A tryptophan sat on a helix of the target, the ribonuclease P protein component, among alanines and aliphatic residues, with arginines and lysines nearby. This was the site addressed by a nanobody (VHH) of 120 residues. All structures and binding effects described here came from computation, not experiment.

Target sequence: MANFISLKRNEDILNIIKKQQKIHSNHIVVYFCETNLKKVRLAISISKKKFKLATQRNRIRRLIKAWFIAANVLVESYDIVVLVKPSFIDGSFVLNCDNIKKILQTIISKHKQNKINK

Starting binder sequence: QVQLVESGGGLVQAGGSLRLSCAASGSISNYDVMGWYRQAPGKQREVVATSLGYGYVLYADSVKGRFTISRDNDKNTVDLQMNNLKPEDTADYYCRAVLIPDDDSYLQYWGQGTQVTVSS

Structure prediction before any mutation:
Amino acid sequence: MANFISLKRNEDILNIIKKQQKIHSNHIVVYFCETNLKKVRLAISISKKKFKLATQRNRIRRLIKAWFIAANVLVESYDIVVLVKPSFIDGSFVLNCDNIKKILQTIISKHKQNKINK
Amino acid sequence: QVQLVESGGGLVQAGGSLRLSCAASGSISNYDVMGWYRQAPGKQREVVATSLGYGYVLYADSVKGRFTISRDNDKNTVDLQMNNLKPEDTADYYCRAVLIPDDDSYLQYWGQGTQVTVSS
Repeated sequence: MANFISLKRNEDILNIIKKQQKIHSNHIVVYFCETNLKKVRLAISISKKKFKLATQRNRIRRLIKAWFIAANVLVESYDIVVLVKPSFIDGSFVLNCDNIKKILQTIISKHKQNKINK
Repeated sequence: QVQLVESGGGLVQAGGSLRLSCAASGSISNYDVMGWYRQAPGKQREVVATSLGYGYVLYADSVKGRFTISRDNDKNTVDLQMNNLKPEDTADYYCRAVLIPDDDSYLQYWGQGTQVTVSS
């Protein structure tokens, strides 16, 4: 179960990126930061320079959002920024689904370990 | 008002097959996510297989090669063909449909569930 909402403020997005907590995959980079909100806020960053059509960017954004919602991994109290690499292509979306699930599970595992150590 | 109606669950021997079917009522179509989730006793609800539109699908690793999802947007249905069933596939299976508007929220609908029991 996941409570996802959009992360909209550029200041908040930049603060998350500045903290440099990130996981790389072939086609995306996922930045994350723990919060106390008991929900996940999600931003999806897509370069207008590399993806020039607004319809293309909107489709990629909807697919990635659908991916996070569909995975339904129990990730709570995190802000997440997904940076879409220029190498992202629609045909690789199925291959990336397992990577996002593993990324979310890694975030959960790191959160759990941090609570034990504190 | 949207309702999701599941059918096709039941008792089956290990190695057998079942086909689950789910239909979404109402005037809404073109859901961004339509798929199947399951929950075994004492466990969290997990994704089994889901259609994300444009031909993209998500499968749990434990069901890849055995389960096949198919979606019919004209009928607003999503079906799950489950082959080579194992006792660990025993669970309540839930249909889910999700709309993701252009704004900052999404609408989701869940079915009531259908029980699948796989005996050894």

Numbering ran sequentially along each chain, not by an antibody scheme. In the starting model, the binder's CDR2 lay against that tryptophan, Trp67, and its hydrophobic neighbours. CDR1 met target Arg62, Ala66 and Ala70, while CDR3 reached from target Ile69 to the N-terminal strand. Each candidate was made from the best design so far, called the reference, and compared with it.

## Candidate 1: R96W/P101S

The binder with R96W/P101S was predicted to underperform the reference by a wide margin. In CDR3, Arg96 had rested against target Ile69 and hydrogen-bonded to its backbone, whereas Pro101 had only grazed target Arg62 and Lys65. The variant could not be placed reliably on the target, and the two changes' effects could not be separated.

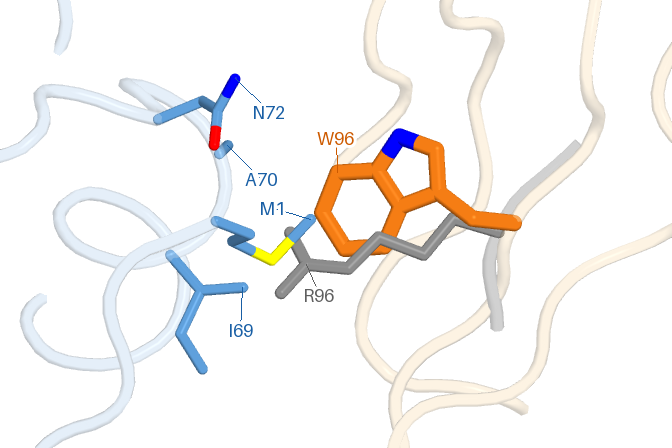
R96W is shown with the old side chain in gray, the new one in orange, and target Met1, Ile69, Ala70 and Asn72 in blue. Only one of the repeated predictions is pictured each time, with dashes for its possible hydrogen bonds; the description keeps to bonds found in a majority of the models.

## Candidate 2: R96K

For R96K, computed binding was far lower, again without a trustworthy bound structure. Lysine preserved the positive charge, so charge alone seemed insufficient. Arginine's longer reach and flat guanidinium group may have fitted better against target Ile69.

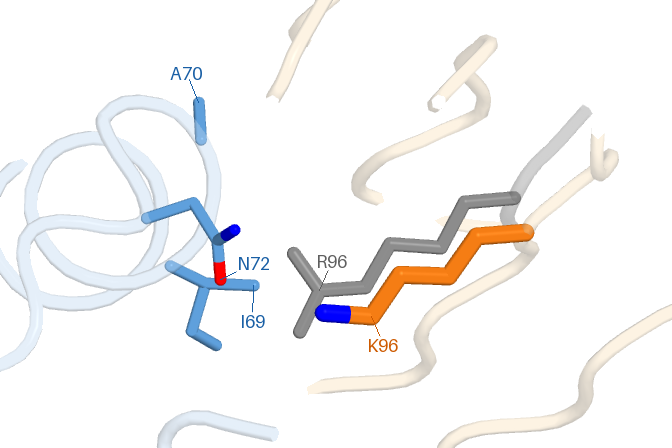
R96K is shown beside target Ile69, Ala70 and Asn72.

## Candidate 3: D32W

The D32W variant's affinity was estimated to be lower than the reference's. Asp32 in CDR1 had formed a salt bridge with target Arg62, whereas tryptophan lay against that arginine without offering an opposite charge. Neither this packing nor a new contact between binder Trp110 and target Met1 appeared to repay the loss.

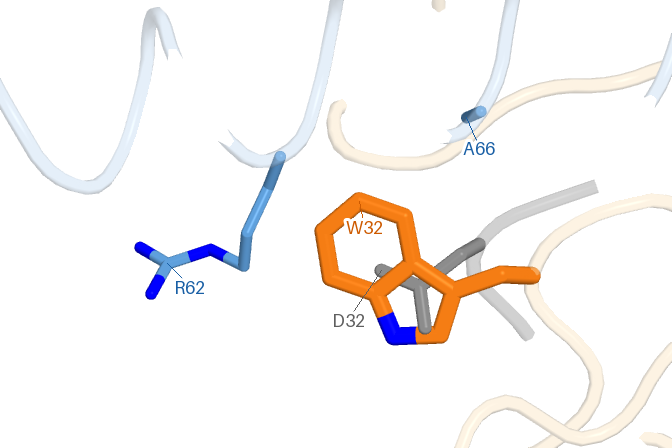
D32W is shown with target Arg62 and Ala66.

## Candidate 4: Y54F

On this prediction, Y54F made little difference to binding. Either ring at this CDR2 position leaned on target Arg59, suggesting that the hydroxyl was dispensable. Nearby, binder Tyr56 exchanged target Leu63 for Val94 and Cys97. The change was not kept.

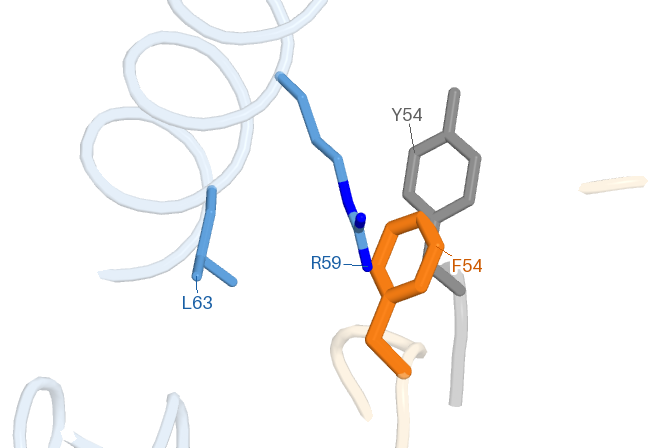
Y54F is shown with target Arg59 and Leu63.

## Candidate 5: V33F/R96M

The pair V33F/R96M stood far below the reference in predicted binding. Val33 in CDR1 had nestled against target Ala66 and Ala70, where phenylalanine may have been too large. Methionine's side chain could not donate the hydrogen bond that binder Arg96 had made to target Ile69. No dependable complex emerged, and either change could have been responsible.

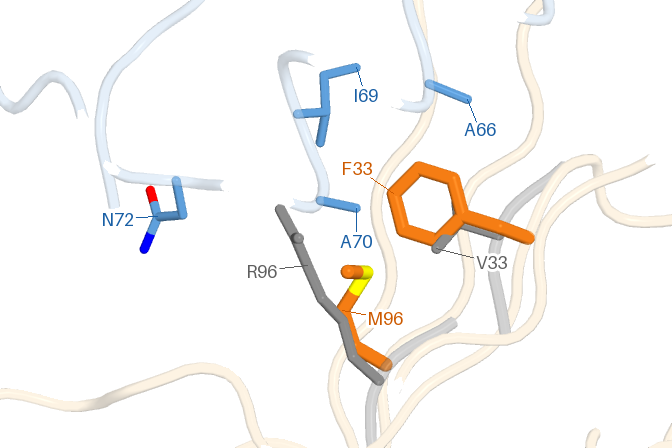
V33F/R96M is shown with target Ala66, Ile69, Ala70 and Asn72.

## Candidate 6: L58I/D104N

Benchmarked against the reference, L58I/D104N ranked lower for predicted binding. In CDR2, Ile58 kept leucine's contact with target Ala70 but traded Cys97 for Ala71. In CDR3, Asn104 gave up the salt bridge to target Lys8 and hydrogen-bonded to target Ser6 and Lys65 instead. Binder Tyr37 also lost its hydrogen bond to the target's Ala70 backbone. The missing charge pair was a plausible cost, though neither change was tested alone.

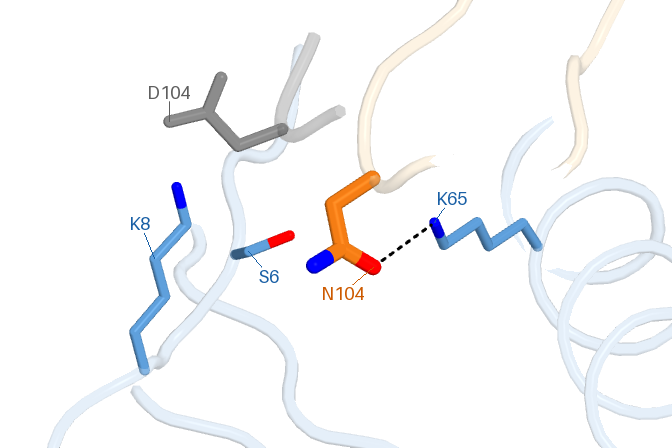
D104N is shown with target Ser6, Lys8 and Lys65.

## Candidate 7: L52I/P101I

The binder with L52I/P101I was predicted to outbind the reference. In CDR2, Ile52 stayed against target Ala66 and Trp67 but let go of Phe93. In CDR3, Ile101 made no lasting contact where proline had brushed the target.

The neighbouring contacts shifted, however. Binder Ile100 gained packing against target Arg62, and binder Asp104 bonded to the backbone of target Ser6. Binder Asp102 swapped its salt bridge with target Arg62 for a backbone hydrogen bond to target Lys65. Removing proline's rigid ring may have let the loop settle differently, but neither change could be credited separately. Both were carried into the new reference.

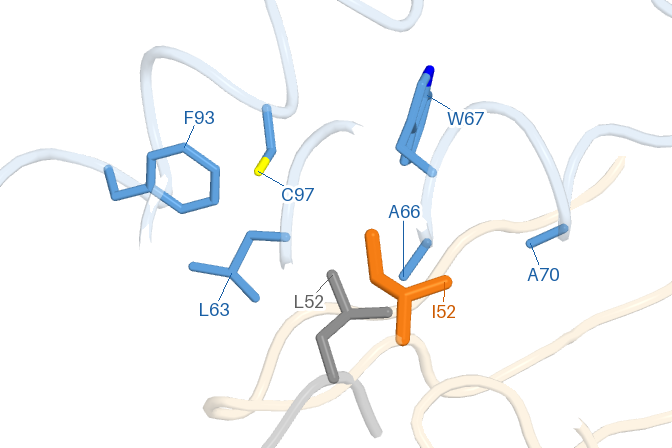
L52I is shown with target Leu63, Ala66, Trp67, Ala70, Phe93 and Cys97.

## Candidate 8: R96K

For R96K on this new background, modelled binding was lower. This time lysine held the hydrogen bond to the target's Ile69 backbone, while binder Leu58 lost contact with target Trp67. The penalty was milder than before, but it suggested that arginine's shape offered something beyond a charge and a hydrogen bond.

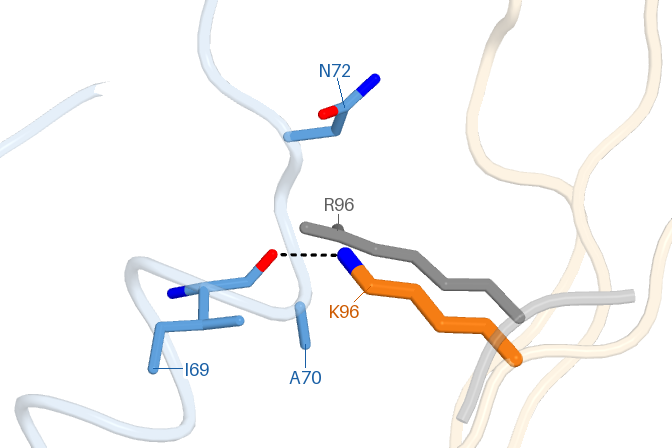
R96K is shown near target Ile69, Ala70 and Asn72.

## Candidate 9: L58S/D103S

The L58S/D103S variant's affinity was estimated to be close to the reference's. Binder Ser58 gave up leucine's packing against target Trp67 and only skimmed target Lys101. In CDR3, Ser103 lost the salt bridge to target Lys65 but retained backbone hydrogen bonds to it and to target Ser6, which needed no acidic side chain. New contacts from binder Thr50 and Ile52 to target Ala70 may have compensated. Neither change was kept.

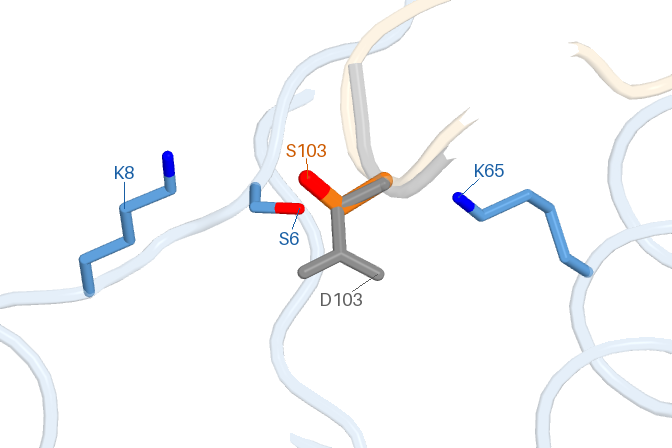
D103S is shown with target Ser6, Lys8 and Lys65.

## Candidate 10: Y56V/D102L

On this prediction, Y56V/D102L weakened binding. In CDR2, Tyr56 had touched target Val94, whereas the smaller valine met target Leu63 and Phe93. In CDR3, Leu102 lost the backbone hydrogen bond to target Lys65 and found no stable partner, and binder Asp104 lost its bond to the target's Ser6 backbone. Losing the aromatic surface or putting a greasy residue near a basic patch could each have hurt.

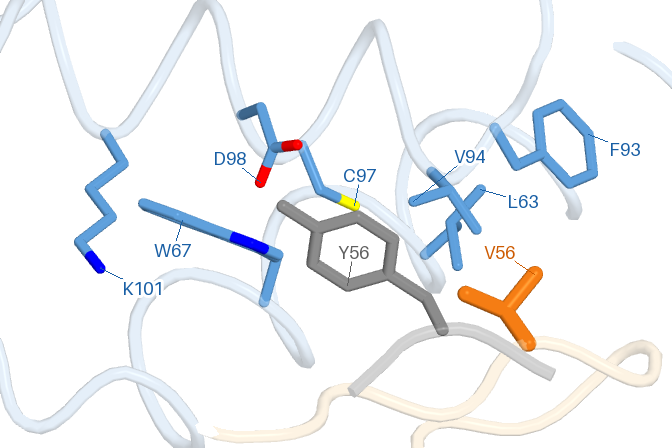
Y56V is shown with target residues including Leu63, Trp67, Phe93 and Val94.

## Candidate 11: L58Q

The change L58Q stood level with the reference in predicted binding. Leucine had rested on target Trp67, which the polar glutamine only brushed. Binder Thr50 and Ile52 reached target Ala70, and the backbone of binder Tyr59 bonded to target Lys101. These gains perhaps offset losses that included CDR3's backbone bonds to target Lys65. Leucine stayed.

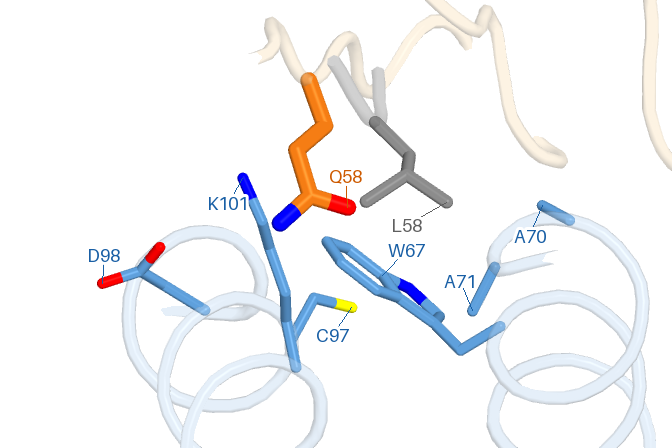
L58Q is shown with target residues including Trp67, Cys97, Asp98 and Lys101.

## Candidate 12: V33E

Compared with the reference, V33E ranked far lower for computed binding. Binder Val33 had covered target Ala66 and Ala70, whose methyl groups offered nothing to stabilize a carboxylate. Burying a larger, charged side chain there was the likely problem, although no reliable bound structure was available to confirm it.

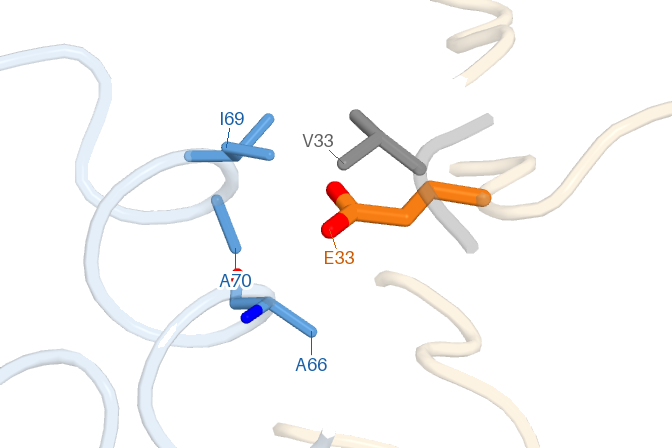
V33E is shown with target Ala66, Ile69 and Ala70.

## Candidate 13: Y54D

The binder with Y54D was predicted to match the reference. Tyrosine's packing against target Arg59 and Leu63 gave way to a salt bridge with Arg59, and binder Asp61 gained another with target Lys101. With both a packing surface and a charged tip, the target arginine apparently accepted a ring or an acid about equally. Tyrosine was retained.

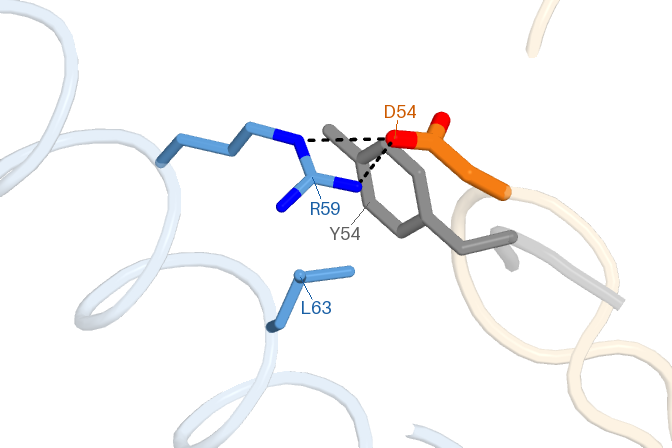
Y54D is shown with target Arg59 and Leu63.

## Candidate 14: L99I/D103N

For L99I/D103N, predicted binding held steady. Neither residue at CDR3 position 99 engaged the target consistently. Binder Asn103 kept the backbone bond to target Ser6 and met target Lys65 with a hydrogen bond in place of a salt bridge, again suggesting that this charge was optional. The reference was unchanged.

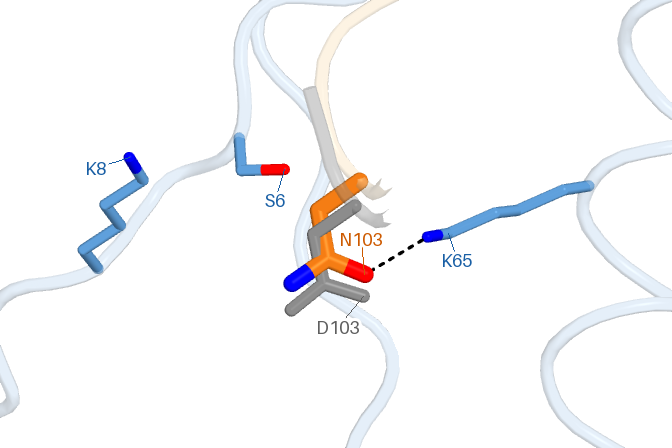
D103N is shown with target Ser6, Lys8 and Lys65.

## Candidate 15: Y54F

The Y54F variant's affinity, now on the L52I/P101I background, was estimated to be near the reference's. Phenylalanine reproduced tyrosine's contacts with target Arg59 and Leu63, and no others shifted. The hydroxyl once more seemed to contribute little, and the change was not adopted.

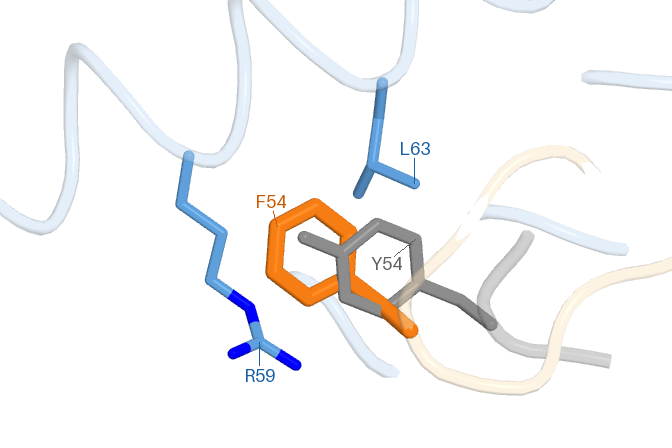
Y54F is shown beside target Arg59 and Leu63.

## Candidate 16: G53T

On this prediction, G53T made binding stronger. Gly53 in CDR2, lacking a side chain, had scarcely reached target Leu63. Threonine settled against both Leu63 and Arg62 of the target, probably filling unused space beside the helix. The gain came even though binder Asp102 and Asp103 lost their backbone bonds to target Lys65, and G53T joined the reference.

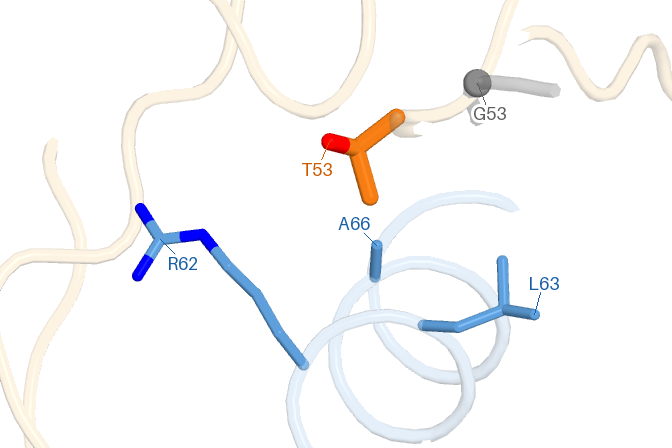
G53T is shown with target Arg62, Leu63 and Ala66.

## Candidate 17: L58Q

With binder Thr53 in place, L58Q fell below the reference in predicted binding. Binder Leu58 had been only lightly touching target Trp67, Val94 and Asp98, while glutamine lay against the tryptophan. Binder Tyr37, Thr50 and Tyr59 also gained contacts, so the contacts did not explain the decline. A change that was neutral on one background was unfavorable on another.

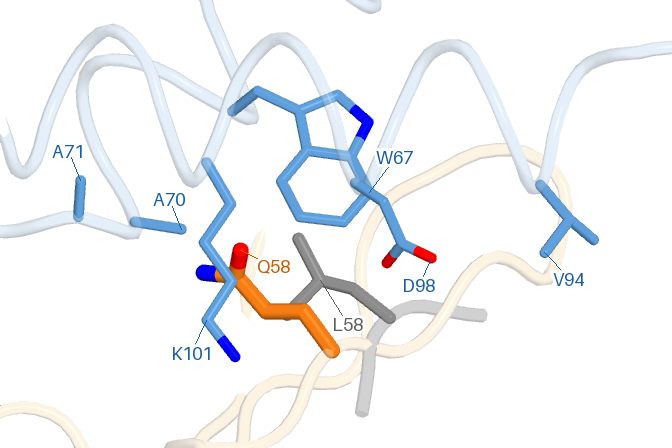
L58Q is shown with target residues including Trp67, Ala70, Val94, Asp98 and Lys101.

## The resulting design

The best design carried L52I/G53T/P101I. It ranked far above the start in predicted binding, and its interface was modelled with moderate confidence.

Final binder sequence: QVQLVESGGGLVQAGGSLRLSCAASGSISNYDVMGWYRQAPGKQREVVATSITYGYVLYADSVKGRFTISRDNDKNTVDLQMNNLKPEDTADYYCRAVLIIDDDSYLQYWGQGTQVTVSS

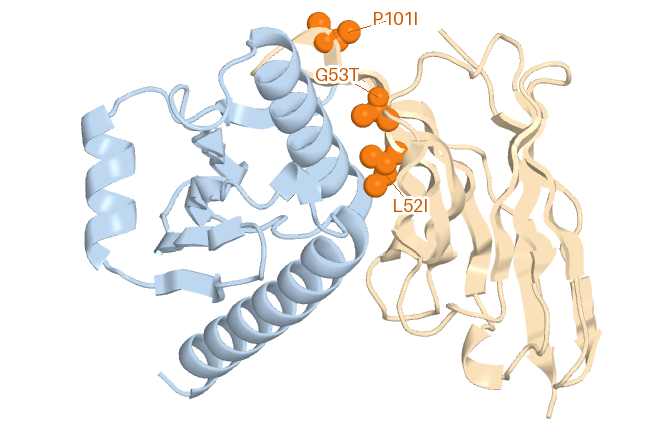
The whole final complex is shown with the target in pale blue, the binder in pale orange, and the side chains changed by L52I/G53T/P101I as orange spheres.

## What the target wanted

The predictions favored a close fit along the target helix from Arg62 to Ala70. On the binder, that meant a small hydrophobic residue at 33 over the two alanines, arginine at 96 against target Ile69, and threonine in place of glycine at 53. Binder Ile52, beside target Trp67, and binder Ile101 were supported only as a pair. Binder Val98, Ile100 and Tyr106 also surrounded target Ile69, but were never varied.

Around this core, the models favored binder acids at 32 and 104, facing target Arg62 and Lys8, along with binder Tyr56 and Asp102, though only position 32 was tested alone. Binder position 54 accepted an aromatic ring or aspartate, and 103 tolerated small neutral polar residues in paired changes. At 58, tolerance depended on the background, leaving leucine the safer choice.

The predictions argued most strongly against putting an acid at binder position 33 or replacing binder Arg96, even with lysine, and also against trading the salt bridge at 32 for aromatic bulk.